Designing a minibinder against a STAS domain-containing protein

The target is a STAS domain-containing protein from Desulfobacterales.

Target sequence: MDTEIVKNEKDGFALLSIIGSFSIYEATRLRDEFIRCFDAHKGLILDLGEVSECDTAGVQLLCSARRTAQNEGKGFAIEKPSKSVINAVTSIGLDSGEVLEIQRLSREALFATPPEG

Starting binder sequence: SEKEKKIEAVRKEAEKELKEFNVSAKLFIDEGGVRFPAMPHNLKDFVEVVDIAHKKAKKIEKILNQ

Here is the predicted structure of the unmutated complex.
């Protein structure tokens, strides 16, 4: 039920580490924080390694953030998804590699390129 | 069955409510429970879309537990 957000910045990106619950109960606060990050920075990098709980709303939030970043020409990357995050993604029939893009995207690629669409 | 008809009615309710956001939802039912994702197109619509999907998932869960 409790979620800690550790905030950092690098090279114009917001870096957020989410610790604890990434679920329906925290979704509005997390969404608002993501919007603030996109408004103030050129992109958002999420560290999800300490996420202990994740549900369908959490996955919907990740997808919404990625689509917002794409629509606004902002960067978006997910790092270190915990087992809870991966399980939630697959529980709704999604390919975790495609949704999370951790193995296919690096900070170097994200920092070097404006989104091409 | 009676449960299947009730569940289909809830799915139709969700389709009507989600039409404004141009999203659809899929229903997953297994040992892990009821999941009814609808994928919002952006963060601004996220809360409304997820609220609809979550409430409908809870309705279906209740029908299944009757």
């Amino acid at each position: 039920m409790d979620t800690e957000i550790v905030k950092n910045e690098k090279d114009g990106f917001a870096l957020l580490s989410i610790i604890g619950s990434f679920s329906i109960y925290e979704a509005t606060r997390l969404r608002d924080e993501f919007i603030r990050c996109f408004d103030a920075h050129k992109g958002l990098i999420l560290d999800l390694g300490e996420v202990s709980e994740c549900d369908t709303a959490g996955v919907q939030l990740l997808c919404s953030a990625r689509r917002t970043a794409q629509n606004e020409g902002k960067g978006f990357a997910i790092e270190k998804p915990s087992k809870s995050v991966i399980n939630a993604v697959t529980s709704i029939g999604l390919d975790s590699g495609e949704v999370l893009e951790i193995q296919r995207l690096s900070r170097e690629a994200l920092f070097a390129t404006p989104p091409e669409g | 069955s009676e449960k299947e008809k009730k569940i289909e009615a809830v799915r139709k309710e969700a389709e009507k409510e989600l039409k404004e956001f141009n999203v659809s939802a899929k229903l997953f039912i297994d040992e892990g429970g009821v999941r009814f994702p609808a994928m919002p197109h952006n963060l601004k619509d996220f809360v409304e879309v997820v609220d609809i999907a979550h409430k409908k998932a809870k309705k279906i869960e209740k029908i299944l537990n009757q």

Every structure and every effect on binding described here comes from computation, not from experiment.

What is the predicted outcome of the binder loop replacements Pro37→Ile + Leu43→Ala on complex formation? It is strongly disfavoured, and the binder cannot be placed reliably. In the starting design, Pro37 rests against the target's Thr56 and Ile92, while Leu43 nestles among the target's Arg31, Phe34, Ile35, Phe38, Ser64, Ala65 and Thr68. Alanine would leave much of that largely hydrophobic pocket empty, though either replacement could be responsible.

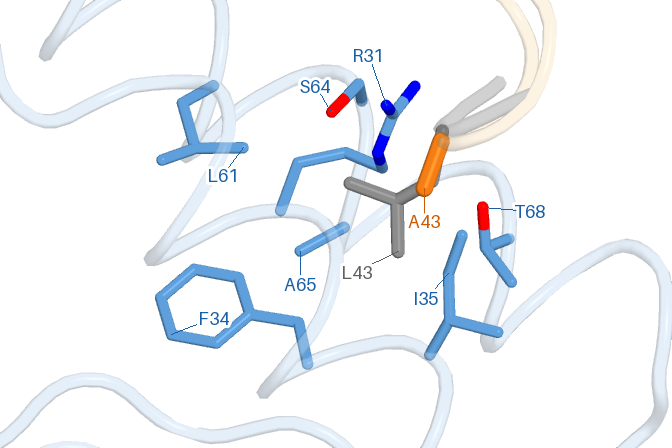
Leu43→Ala near the target's Phe34, Ile35 and Thr68, with the old side chain gray, the new one orange and target residues blue. Only one of the repeated predictions is pictured each time, with dashes for its possible hydrogen bonds; a bond that most other predictions lack is treated as absent in the text.

Does Phe28→Trp + Leu43→Glu, both in binder loop positions, reduce predicted affinity for the target? Yes, sharply, and no dependable model of the complex emerges. Phe28 had touched the target's Ile92 and Gly93. Tryptophan adds bulk there, and glutamate brings a charge to the leucine's greasy pocket, but this trial cannot separate their effects.

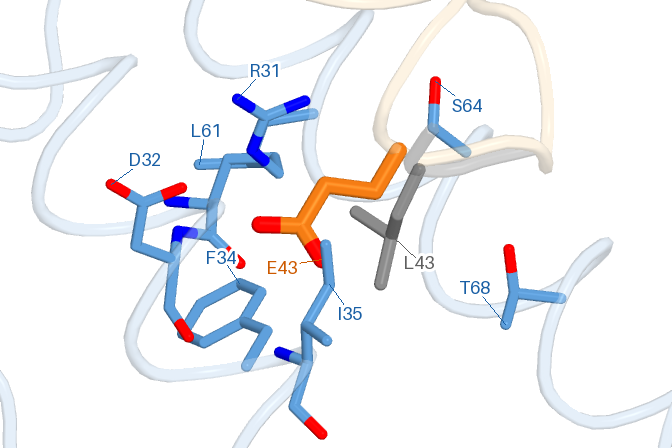
Leu43→Glu, laid onto the earlier design's pose, near the target's Arg31, Phe34 and Ile35.

Does His41→Tyr, in the binder's loop, compromise modelled binding relative to the best design so far? Yes, severely, leaving the binder's position uncertain. His41 had formed a hydrogen bond with the target's Arg67. Tyrosine may be too long to make that bond or to fit beside the arginine.

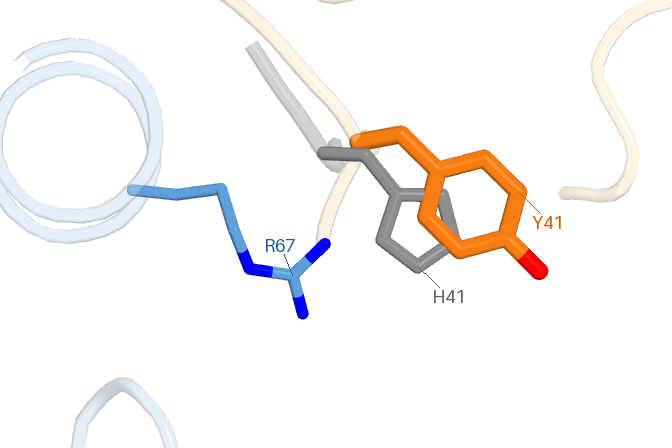
His41→Tyr beside the target's Arg67.

How is His54→Arg, in the binder's second helix, predicted to affect complex formation? It is strongly disfavoured. Arginine lies against the target's Ile24 just as histidine did, while the binder's Pro37 loses touch with the target's Thr56. A charged side chain may suit this hydrophobic neighbour poorly, but the contacts do not explain so large a loss.

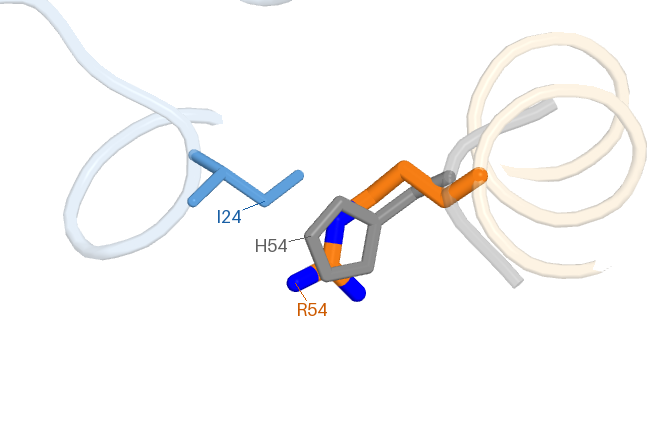
His54→Arg beside the target's Ile24.

Does Leu43→Val + Phe46→Tyr, in the binder's loop and second helix, reduce predicted affinity? Yes, it reduces it. Valine keeps the backbone hydrogen bonds to the target's Arg31 and Thr68 but no longer reaches the target's Phe34 and Phe38. Tyr46 retains phenylalanine's contacts with the target's Ala27, Arg31, Gln60 and Leu61, loses Ser64, and hydrogen-bonds to the backbone of Ala57. An underfilled pocket is a plausible cause, although the added hydroxyl could also carry a cost.

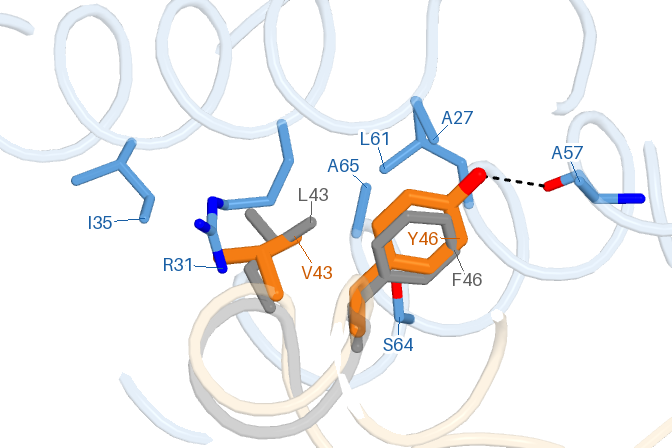
Leu43→Val + Phe46→Tyr among the target's Arg31, Ile35, Ala57 and Leu61.

Does His41→Glu + Val50→His, in the binder's loop and second helix, compromise computed binding? Yes, heavily, and the model finds no trustworthy placement. Glutamate could in principle pair with the target's Arg67, the histidine's former partner. Val50 had sat against the target's Ala57 and Gln60, where a larger, polar ring may not fit. Neither replacement can be singled out.

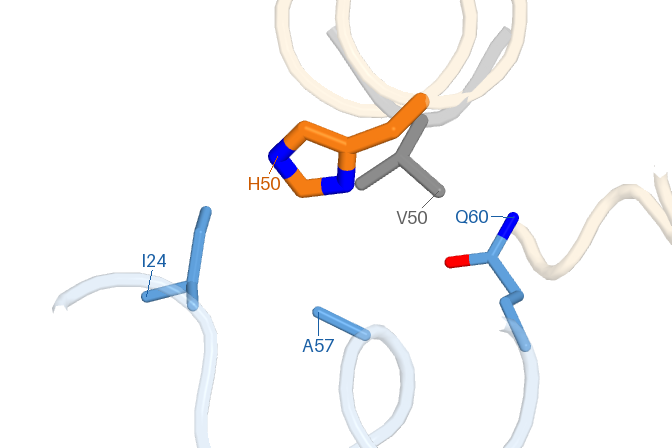
Val50→His near the target's Ile24, Ala57 and Gln60.

What is the predicted effect of Pro40→Asp, in the binder's loop, on complex formation? It is strongly disfavoured. Proline had touched the target's Gln60 and made a backbone hydrogen bond to Arg67. Aspartate trades these for a salt bridge with that arginine, but also comes close to the target's negatively charged Glu98. The binder's Phe28, Arg35 and Pro37 each lose a contact despite new backbone bonds to the target's Gln60, suggesting that proline's rigid ring held the loop in shape.

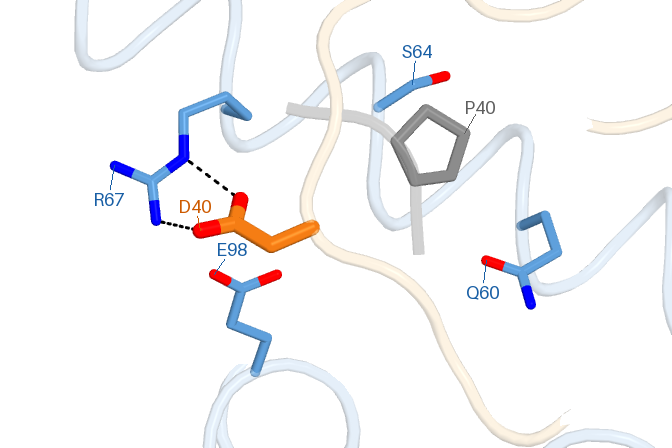
Pro40→Asp near the target's Gln60, Arg67 and Glu98.

Does Arg35→Asn + Pro37→Trp, in the binder's loop, lower predicted affinity? Yes, greatly. Arg35 had hydrogen-bonded to the backbone of the target's Ser91 and lain against Ser91 and Ile92, whereas asparagine touches the target's Thr56 instead. Trp37 spreads over the target's Val59, Gln60, Cys63, Ile92 and Val99, and the binder's Phe36 gains contacts, but its Phe28 comes away from the target. The new contacts seem to come at the expense of the original arrangement.

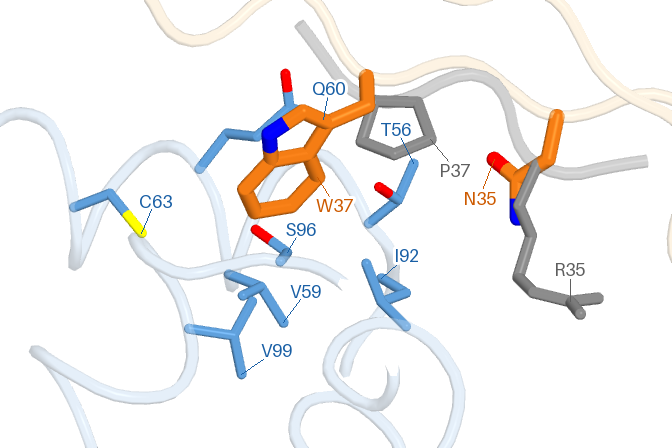
Arg35→Asn + Pro37→Trp near the target's Thr56, Val59, Gln60 and Ile92.

Does the binder loop replacement Arg35→Gln compromise modelled binding relative to the best design so far? Yes, severely. Glutamine still touches the target's Ile92, but it hydrogen-bonds to Thr56 and gives up Ser91 altogether. With nothing else replaced, this suggests that arginine's long reach to the target's Ser91 backbone matters and that a hydrogen bond elsewhere is no substitute.

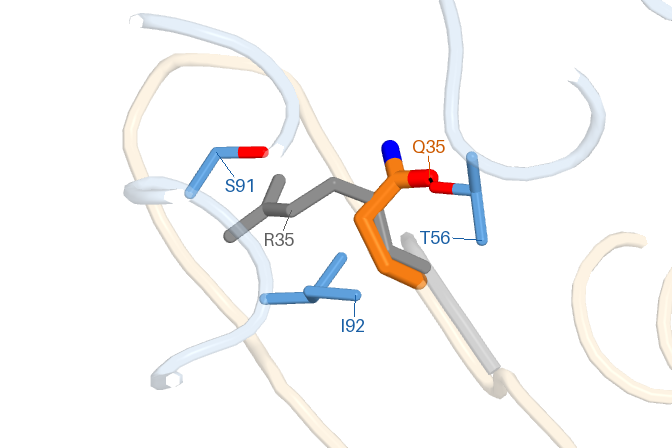
Arg35→Gln near the target's Thr56, Ser91 and Ile92.

What outcome is predicted for complex formation with Lys44→Tyr, in the binder's loop? It is favoured. Lysine had only grazed the target's Arg31, which shares its charge. Tyrosine rests against the target's Ile35 and hydrogen-bonds to Glu72, so a ring tipped with a hydroxyl appears to suit a spot with both hydrophobic and acidic neighbours. This becomes the best design so far, and Tyr44 is carried forward.

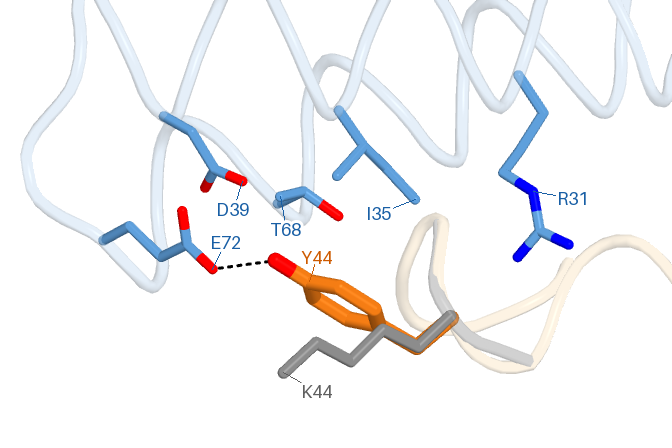
Lys44→Tyr near the target's Arg31, Ile35 and Glu72.

Does Val47→Arg, in the binder's second helix, reduce predicted affinity? Yes, by a wide margin. Valine had touched the target's Thr28, whereas arginine places a positive charge close to the target's Arg31. Repulsion between them is the likely cause, and the binder's Pro37 also slips off the target's Thr56.

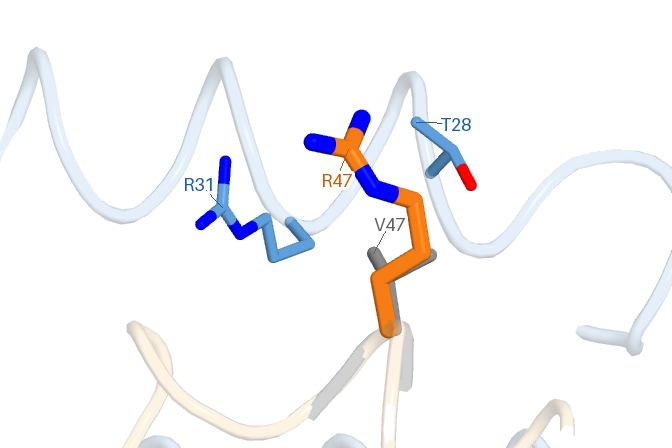
Val47→Arg near the target's Thr28 and Arg31.

Does Leu43→Glu, as the only replacement in this trial, compromise computed binding? Yes, drastically, with no reliable placement of the binder. Removing this loop leucine from the pocket lined by the target's Phe34, Ile35 and Phe38 in favour of glutamate is therefore enough to unsettle the model. Burying a carboxylate there probably costs more than the target's nearby Arg31 could repay.

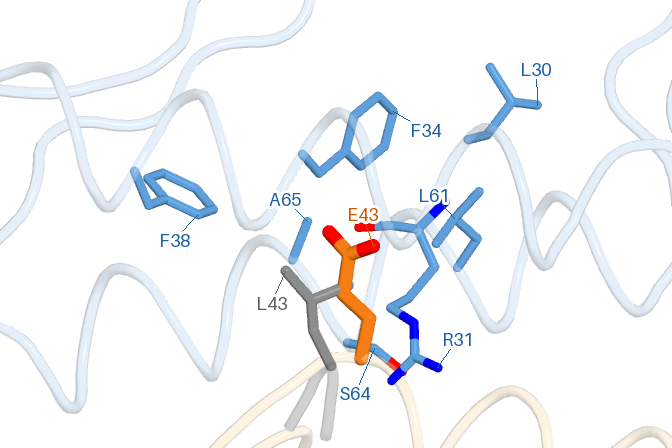
Leu43→Glu, laid onto the earlier design's pose, near the target's Arg31, Phe34 and Phe38.

How is complex formation predicted to respond to His41→Asn + Ala53→Thr, in the binder's loop and second helix? It is favoured. In the design carrying Tyr44, His41 only skims the target's Arg67, Thr68 and Asn71. Asparagine hydrogen-bonds to Arg67 and makes a backbone hydrogen bond with Asn71. Thr53 hydrogen-bonds to the target's Gln60, which alanine scarcely reached, and the binder's Arg35 gains a further bond to the target's Ser91. Compact polar side chains seem to suit these polar partners, though the credit cannot be divided. Both replacements join Tyr44 in the best design so far.

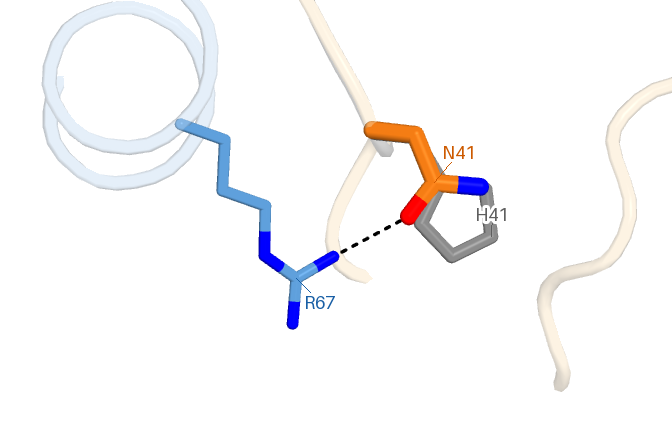
His41→Asn beside the target's Arg67.

Does Val47→Ala, in the binder's second helix, reduce predicted affinity? No, it leaves it about the same. Alanine gives up the contact with the target's Thr28 and merely brushes Arg31. That contact apparently adds little, so arginine's earlier penalty probably came from its charge or bulk. Valine stays in the best design so far.

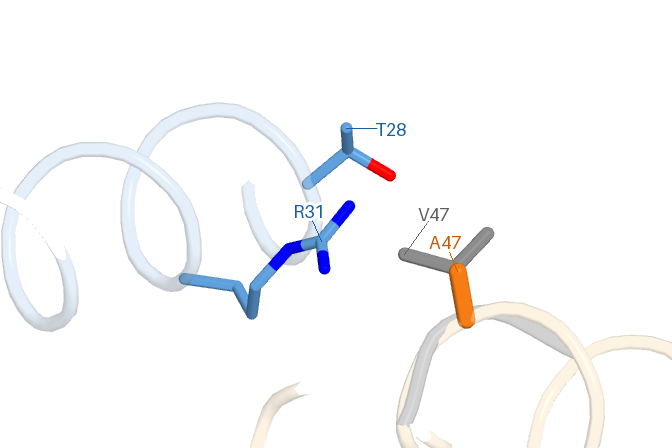
Val47→Ala near the target's Thr28 and Arg31.

Does Arg35→Tyr + Leu43→Tyr, in the binder's loop, compromise modelled binding? Yes, severely. Tyr35 keeps contact with the target's Ile92 but loses arginine's hydrogen bonds to Ser91. Tyr43 retains most of leucine's contacts but misses the target's Phe34, and the binder's Phe46 parts from the target's Ser64. Both the lost bonds and an awkward fit in the pocket could contribute.

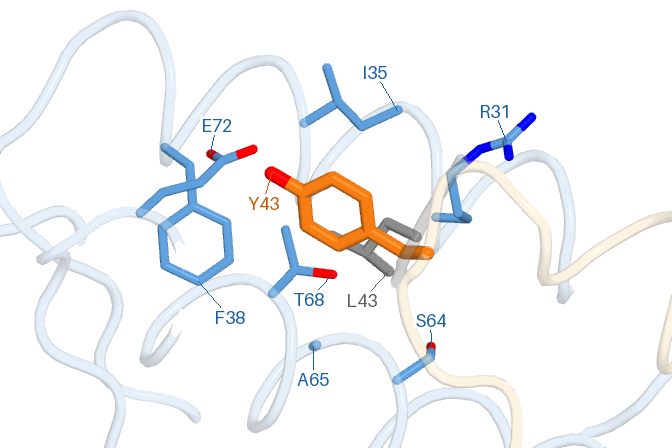
Leu43→Tyr among the target's Arg31, Ile35, Phe38 and Thr68.

What is the predicted outcome of Asn42→Phe + Val47→Ala, in the binder's loop and second helix, on complex formation? It is strongly disfavoured. Asn42 had only fleeting contact with the target's Ser64, Thr68 and Asn71. Phe42 leans on Asn71 and makes a backbone hydrogen bond with Ser64, while Ala47 has no lasting contact. Despite some gains elsewhere, the binder's Arg35 loses its bonds to the target's Ser91, and the binder's Phe28 leaves the target's Ile92. Since Val47→Ala alone changed little, phenylalanine is the likelier cause, perhaps by shifting the loop.

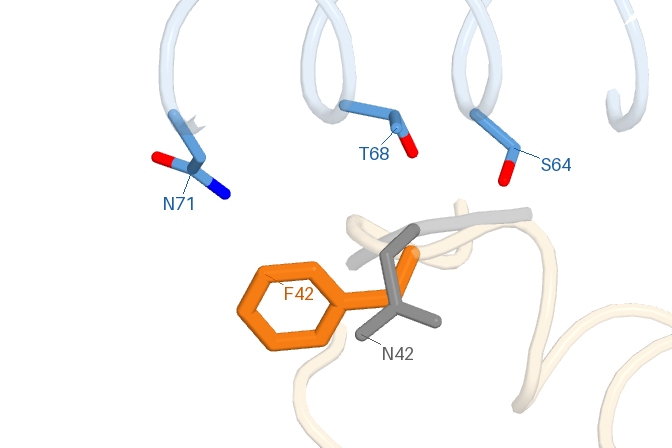
Asn42→Phe near the target's Ser64, Thr68 and Asn71.

Does Ala38→Pro + Asn41→Leu, in the binder's loop, reduce predicted affinity? Yes, substantially. Ala38's backbone hydrogen bond to the target's Gln60 disappears, consistent with proline having no amide hydrogen to donate. Leucine, whose side chain cannot hydrogen-bond, loses asparagine's links to the target's Arg67 and Asn71. The binder's Arg35 and Phe28 lose contacts too, and either replacement could account for the decline.

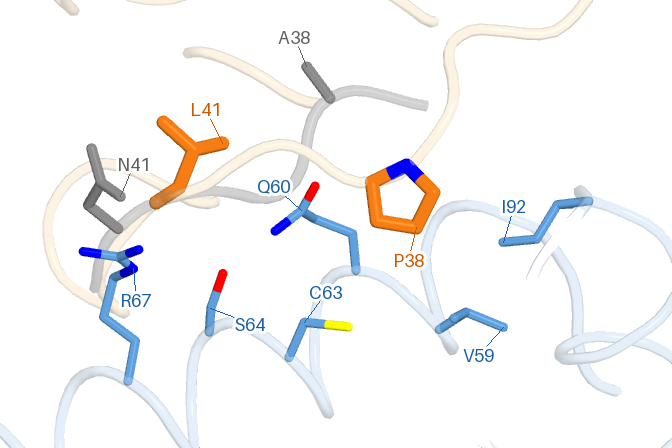
Ala38→Pro + Asn41→Leu near the target's Gln60, Cys63 and Arg67.

Does Pro40→Leu, in the binder's loop, compromise computed binding relative to the best design so far? Yes, severely. Leucine loses proline's contact with the target's Gln60 and hardly meets Arg67. The binder's Met39, position 40 and Asn41 all lose their hydrogen bonds to that arginine. As an acidic and a hydrophobic replacement both fare badly here, proline's constraint on the backbone is probably what counts.

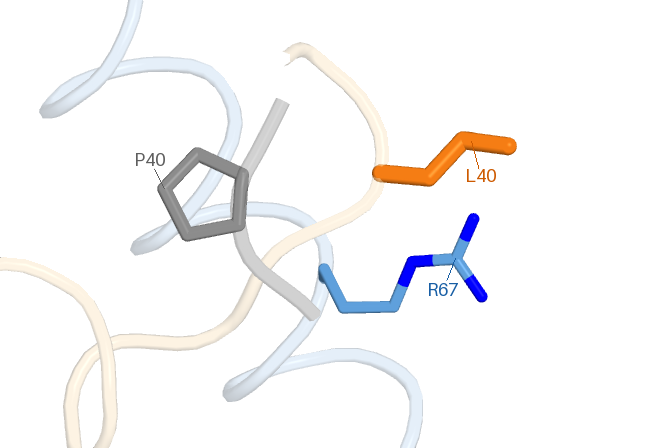
Pro40→Leu beside the target's Arg67, with the old binder laid onto the new pose.

The best design overall carries His41→Asn + Lys44→Tyr + Ala53→Thr. It is predicted to bind far better than the starting design, and its interface is modelled with confidence.

Final binder sequence: SEKEKKIEAVRKEAEKELKEFNVSAKLFIDEGGVRFPAMPNNLYDFVEVVDITHKKAKKIEKILNQ

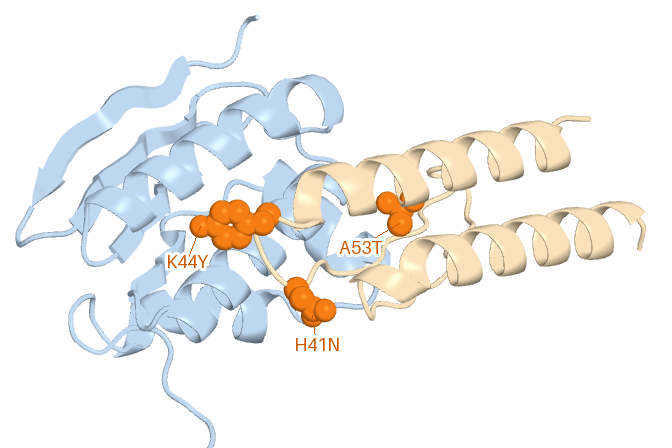
The whole final complex, with the target pale blue, the binder pale orange and the side chains that differ from the start as orange spheres.

The predictions favour a binder that fills the target's pocket around Phe34, Ile35 and Phe38 with leucine at position 43, with the binder's Phe46 alongside against the target's Ala27 and Leu61. They favour tyrosine at binder position 44 to bridge the target's Ile35 and Glu72, and arginine at position 35 to reach the target's Ser91. Proline at binder position 40 appears to shape the loop for backbone hydrogen bonds to the target's Gln60 and Arg67. Small polar side chains, the binder's Asn41 and Thr53, are favoured as a pair against those same target residues. Binder position 47 accepts valine or alanine, and position 54 prefers histidine to arginine.

The predictions argue against a negative charge in the leucine's pocket, a positive charge at binder position 47 beside the target's Arg31, and bulky rings at binder positions 41 and, probably, 42. They also disfavour new contacts won at the cost of the loop's existing hold on the target's Arg67, Ser91 and Ile92.